# Side-chain requirements of a nanobody modelled against a PadR family regulator

The starting design is a 118-residue nanobody (VHH) that cannot be placed with any certainty on its target, a PadR family transcriptional regulator from the TACK group. All structures and binding effects described here are computed, not measured.

Target sequence: MEESKALKRLKDKLTKENLWLYVIKELSERPMYAYQVKVSLREKYGINVATVTVYTVLYKMEREGLIVKVRSGDDKLYTPTERGLEQFKLGLDFIREVSEKLRGVS

Starting nanobody: EVQLVESGGGLVQPGGSLTLSCAASGFTFSKYAMAWYRQAPGKKRELVAAITITGGTGYMDSVKGRFTISRDNAKNSVYLQMNSLRAEDTAVYYCARPPSNPYEDISWGQGTLVTVSS

Modelled complex:
Amino acid sequence: MEESKALKRLKDKLTKENLWLYVIKELSERPMYAYQVKVSLREKYGINVATVTVYTVLYKMEREGLIVKVRSGDDKLYTPTERGLEQFKLGLDFIREVSEKLRGVS
Amino acid sequence: EVQLVESGGGLVQPGGSLTLSCAASGFTFSKYAMAWYRQAPGKKRELVAAITITGGTGYMDSVKGRFTISRDNAKNSVYLQMNSLRAEDTAVYYCARPPSNPYEDISWGQGTLVTVSS
Repeated sequence: MEESKALKRLKDKLTKENLWLYVIKELSERPMYAYQVKVSLREKYGINVATVTVYTVLYKMEREGLIVKVRSGDDKLYTPTERGLEQFKLGLDFIREVSEKLRGVS
Repeated sequence: EVQLVESGGGLVQPGGSLTLSCAASGFTFSKYAMAWYRQAPGKKRELVAAITITGGTGYMDSVKGRFTISRDNAKNSVYLQMNSLRAEDTAVYYCARPPSNPYEDISWGQGTLVTVSS
């Protein structure tokens, strides 16, 4: 059965347009370099994005204070901040609340 | 004032073990990732191990499987268990607190010397 445009748009909004959720999750399990983040997104979530997209997302997340660098020579190893973990939990809570409301059990 | 005080360094034979400890004060320990670095004579300081706020760990390749980083938030302490020590592990080991935001600097301890020699 073909996927509707509406369902595809929802999936894109929850994955490609909100990669920070997946990045925080992965970095909470271990610190990573940017290329490891790209690999993890593909292998664990089936999310394929360009390398430049991963670097752009990491840059934006750092500017927002969601992640920081742990220096490793000239390379950048990332780890989440307390703010990043807090925002992640709030994001998951929001997704759960929306799902519960839409199911409308009574 | 951020303070990081390392202990547990010393002289050990190849194949031996040591546990390094770092007592932290002057900040909310549980809100920060922590790390161990080392610096051998004539070499650049290098990251050895890091532990996230949630306890996730990462290691440099040469120590993976031999070293274990851990933290105890109740004691404001981070540890480095070093097993199967080799001559190339000889260095001054530094406890470090990575920044929590882009405008904060890394904080360093004073270092503790580990010598692996026959």

Residues are numbered sequentially along each chain, not by an antibody scheme. All mutations are in the nanobody, and each mutant is built on and compared with the baseline, the best design so far.

(1) T54→P, in CDR2, gives a large predicted gain and becomes the baseline. The nanobody now adopts a defined pose, with P54 against the target's helical residues S28 and L85. Proline restricts the backbone and offers a compact nonpolar ring, either of which may help seat the loop.

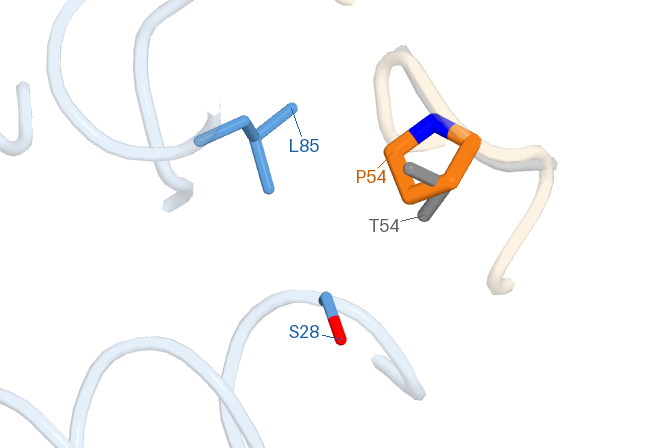
T54→P beside target S28 and L85, with the old side chain in gray, the new one in orange and target residues in blue. Each close-up shows one of several predicted models, with close polar atoms joined by dashes; a bond that most other predictions lack is treated as absent in the text.

(2) K31→F in CDR1, together with G56→A in CDR2, is predicted to impair binding severely. In the baseline, K31 forms a salt bridge with target E82, and G56 grazes target S28 through P31; the mutant has no reliable placement. Either the lost charge or the added bulk could be responsible.

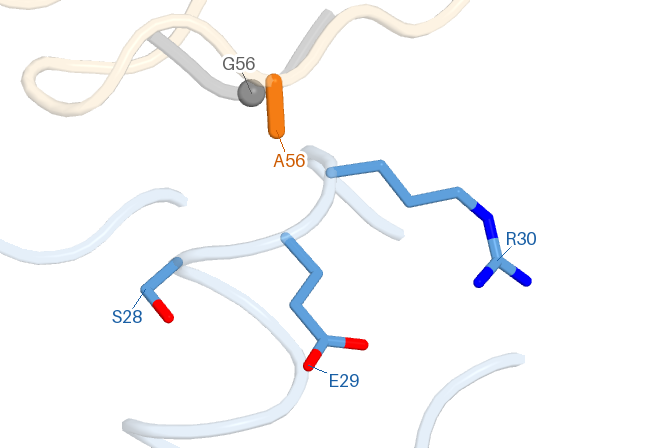
G56→A with target S28, E29 and R30.

(3) With P99→Q, in CDR3, predicted affinity falls. Both residues only brush the target's strand at V68 and K69, while framework L47 loses its contact with target L77. The local contacts do not explain the result.

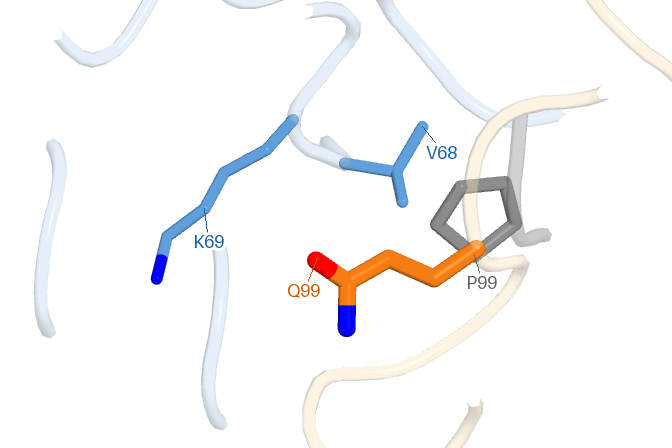
P99→Q near target V68 and K69.

(4) I53→A, in CDR2, produces a large predicted loss. Isoleucine lies against target T81, E82 and L85, where a loop meets a helix, and with alanine the pose becomes uncertain. A lone methyl group probably cannot cover this patch.

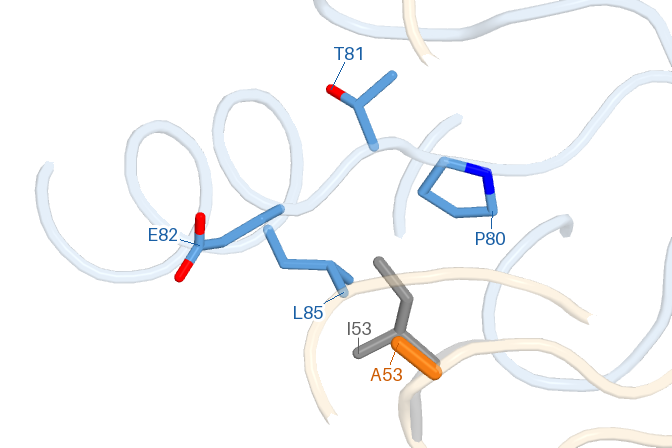
I53→A, superimposed on the baseline pose, with target P80, T81, E82 and L85.

(5) A33→H, in CDR1, is predicted to diminish binding sharply. Alanine makes glancing contact with target T79, whereas the histidine mutant finds no dependable pose. The light contact may mark a space too tight for a ring.

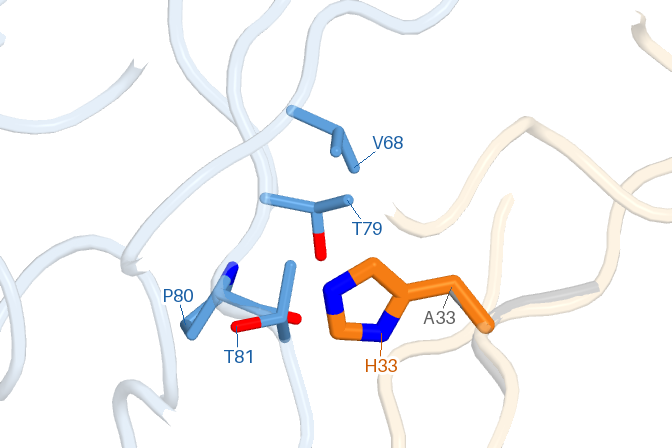
A33→H, overlaid on the baseline pose, with target V68, T79, P80 and T81.

(6) When I53→V is paired with Y103→Q in CDR3, predicted affinity decreases steeply. Valine, one carbon smaller, keeps target L85 but loses T81 and E82. Position 103 has no lasting target contact as either residue. Reduced packing is a plausible cause, although an indirect effect through CDR3 cannot be excluded.

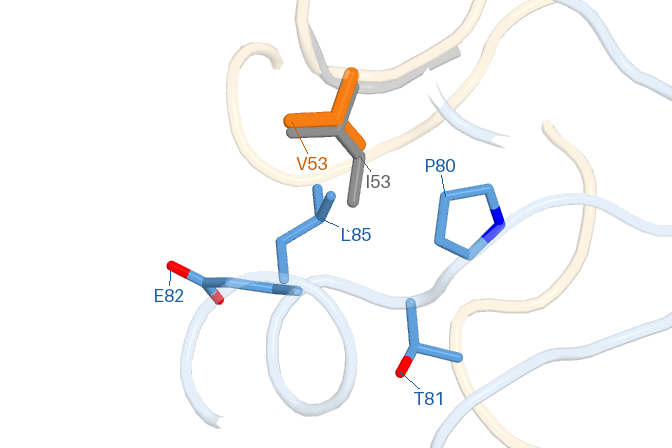
I53→V with target P80, T81, E82 and L85.

(7) P54→H brings a large predicted loss. The pose that held proline against target S28 and L85 is no longer well defined. Histidine is larger and more polar and restrains the backbone less, any of which might unsettle CDR2.

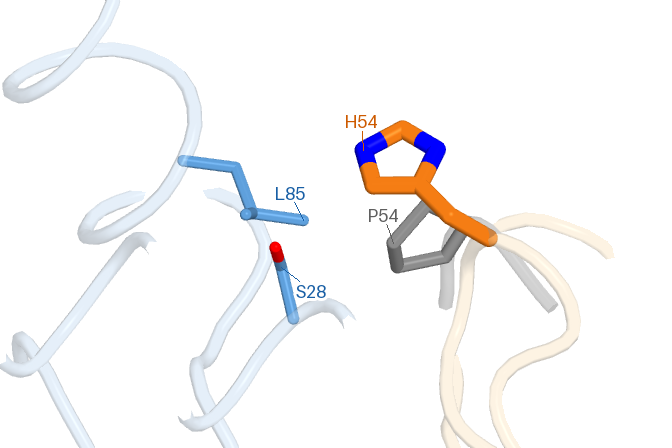
P54→H beside target S28 and L85.

(8) I53→L is predicted to impair binding greatly. Leucine still meets target E82 and L85, but no longer T81. Since the two side chains are isomers of similar hydrophobicity, the patch appears to select for shape.

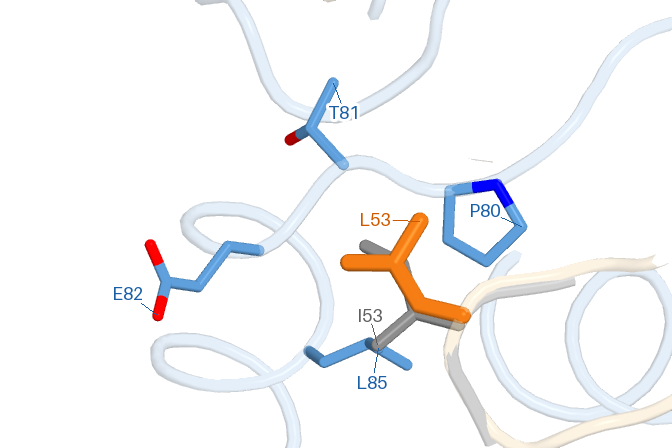
I53→L with target P80, T81, E82 and L85.

(9) With P98→I, in CDR3, predicted affinity rises sharply, and the mutation joins P54 in the baseline. Both residues rest against V70 on the target's strand. Isoleucine may fit this nonpolar neighbour better or relax the loop, though the unchanged partner leaves the cause open. Framework L47 loses target L77, as in mutant 3, so that contact seems dispensable.

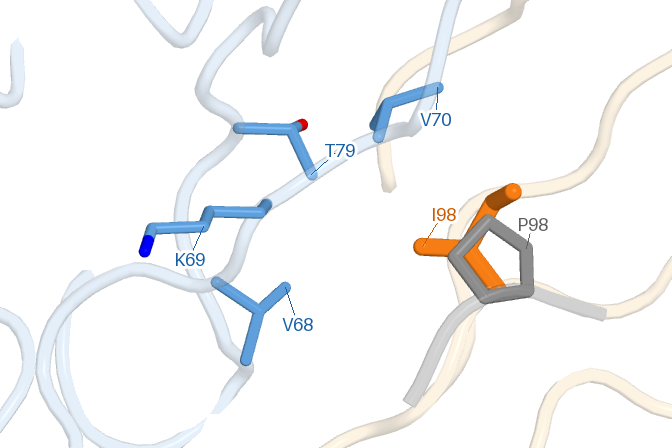
P98→I with target V68, K69, V70 and T79.

(10) The CDR2 pair G55→S and G58→Y gives a large predicted loss. G58 only skims target P31, whereas tyrosine presses against target P31 and L77 and hydrogen-bonds to target Y33. Position 55 still lacks a steady partner. Meanwhile, nanobody T52 loses its hydrogen bond to the target's S28 backbone, and P54 leaves S28 and L85. The new contacts seem to come at the expense of more valuable ones.

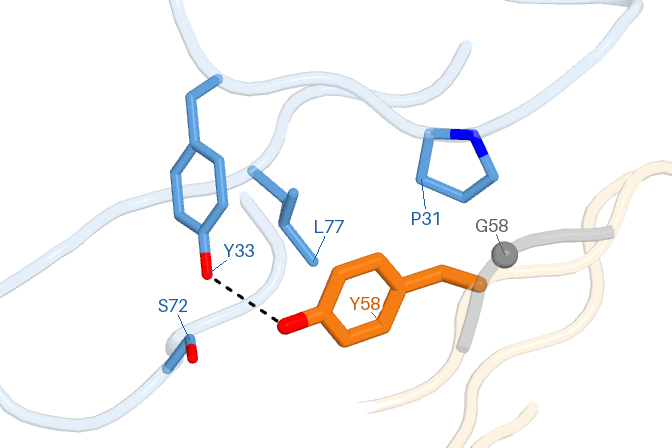
G58→Y with target P31, Y33, S72 and L77.

(11) T52→W, in CDR2, is predicted to diminish binding. Threonine hydrogen-bonds to the backbone of target S28 and lies against the target's loop at R30 and P31. Tryptophan retains only P31, and the nanobody sits differently, suggesting that a bulky ring cannot stand in for a small hydroxyl-bearing side chain.

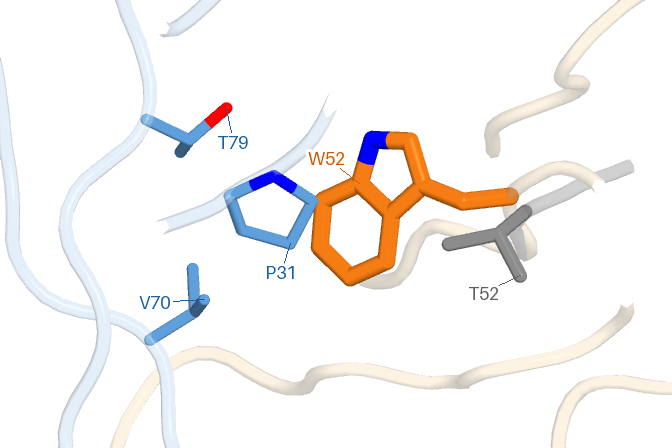
T52→W, with the baseline nanobody superimposed on the mutant's pose, near target P31, V70 and T79.

(12) K31→R leaves predicted affinity essentially unchanged, and the baseline keeps lysine. Arginine preserves both the packing and the salt bridge with target E82, as is reasonable for another long, positively charged side chain.

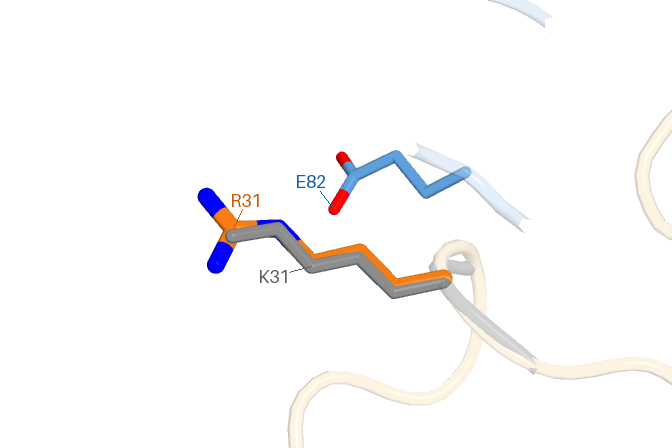
K31→R beside target E82.

(13) Combining I53→N with T57→V, both in CDR2, makes predicted affinity fall steeply. No trustworthy pose remains, where previously I53 met target T81, E82 and L85, and T57 shared a main-chain hydrogen bond with target E29. Valine could in principle keep that bond, so suspicion falls on the polar asparagine, but neither mutation is tested alone.

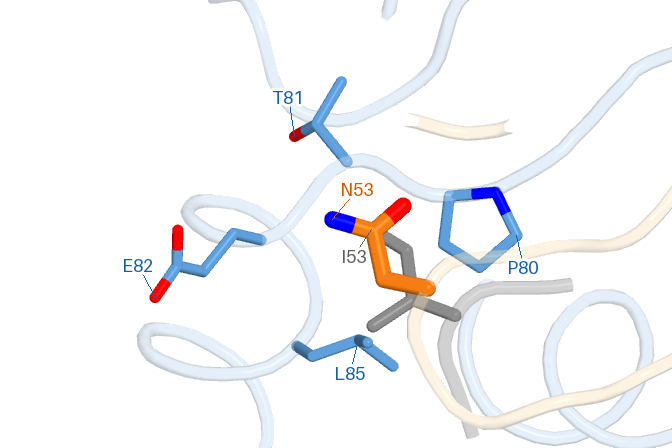
I53→N with target P80, T81, E82 and L85.

(14) The reversion P54→T, made together with G55→S, is predicted to impair binding. Threonine keeps target L85 and replaces proline's packing against S28 with a hydrogen bond to its backbone. Neither residue at 55 engages the target consistently. The result fits a preference for proline's rigidity, though losing glycine's backbone freedom may also matter.

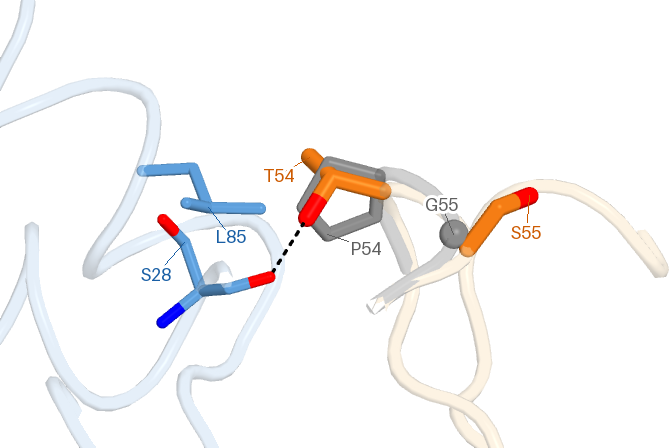
P54→T and G55→S with target S28 and L85.

(15) K31→G makes no appreciable difference to predicted binding and is not carried forward. The salt bridge to target E82 disappears, leaving only a faint contact. This ion pair apparently contributes little, which suggests that lost charge alone does not explain mutant 2.

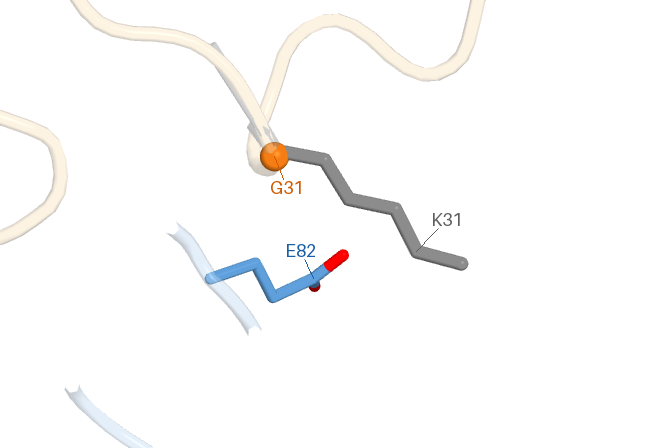
K31→G beside target E82.

(16) T52→Q with I98→A yields a large predicted loss. The mutant cannot be placed reliably, whereas the baseline holds target S28, R30 and P31 through T52, and target V70 through I98. Glutamine may be too long and alanine too short, but their effects cannot be separated.

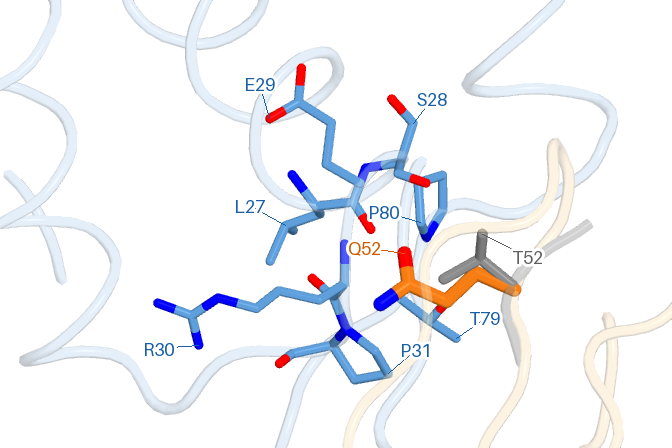
T52→Q, overlaid on the baseline pose, with target L27 through P31, T79 and P80.

(17) P99→G and P102→Q, both in CDR3, are predicted to boost binding, and both enter the baseline. Position 99 stays in marginal contact with target V68, while Q102 settles against the target's helical E62, which proline only grazed. Glutamine's reach and the flexibility gained by removing two prolines may each contribute.

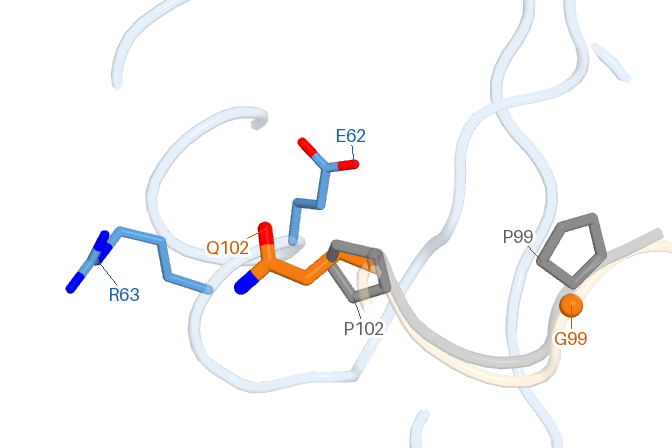
P102→Q and P99→G with target E62 and R63.

The best design overall is mutant 17, which carries T54→P, P98→I, P99→G and P102→Q. It shows a large predicted gain over the starting nanobody, and its interface is modelled with confidence.

Final nanobody: EVQLVESGGGLVQPGGSLTLSCAASGFTFSKYAMAWYRQAPGKKRELVAAITIPGGTGYMDSVKGRFTISRDNAKNSVYLQMNSLRAEDTAVYYCARIGSNQYEDISWGQGTLVTVSS

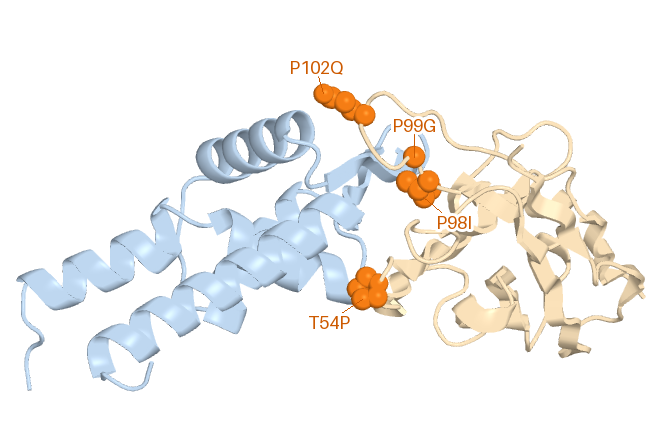
The whole final complex, with the target in pale blue, the nanobody in pale orange and side chains that differ from the start as orange spheres.

The predictions favor a binder whose CDR2 closely fits the target surface formed by S28 to P31, T81, E82 and L85. The preferred residues are a small, hydrogen-bonding threonine at 52, isoleucine specifically at 53 and a compact, rigid proline at 54, with the backbone of 57 bonded to target E29. In CDR3, they favor a branched hydrophobic isoleucine at 98 against target V70, and the pairing of glycine at 99 with a glutamine at 102 that reaches target E62. The framework completes the modelled interface, although these positions are untested: Y37 hydrogen-bonds to the backbone of target R71, and L47 lies against target V70 and S72.

Nanobody position 31 accepts lysine, arginine or glycine, so its salt bridge appears optional. The predictions disfavor bulky rings at 33, 52 and 54, a shortened or differently branched side chain at 53, and glutamine at 99. They also argue for keeping the CDR2 glycines, though these are replaced only in double mutants, and against adding contacts that pull T52 and P54 away from the target.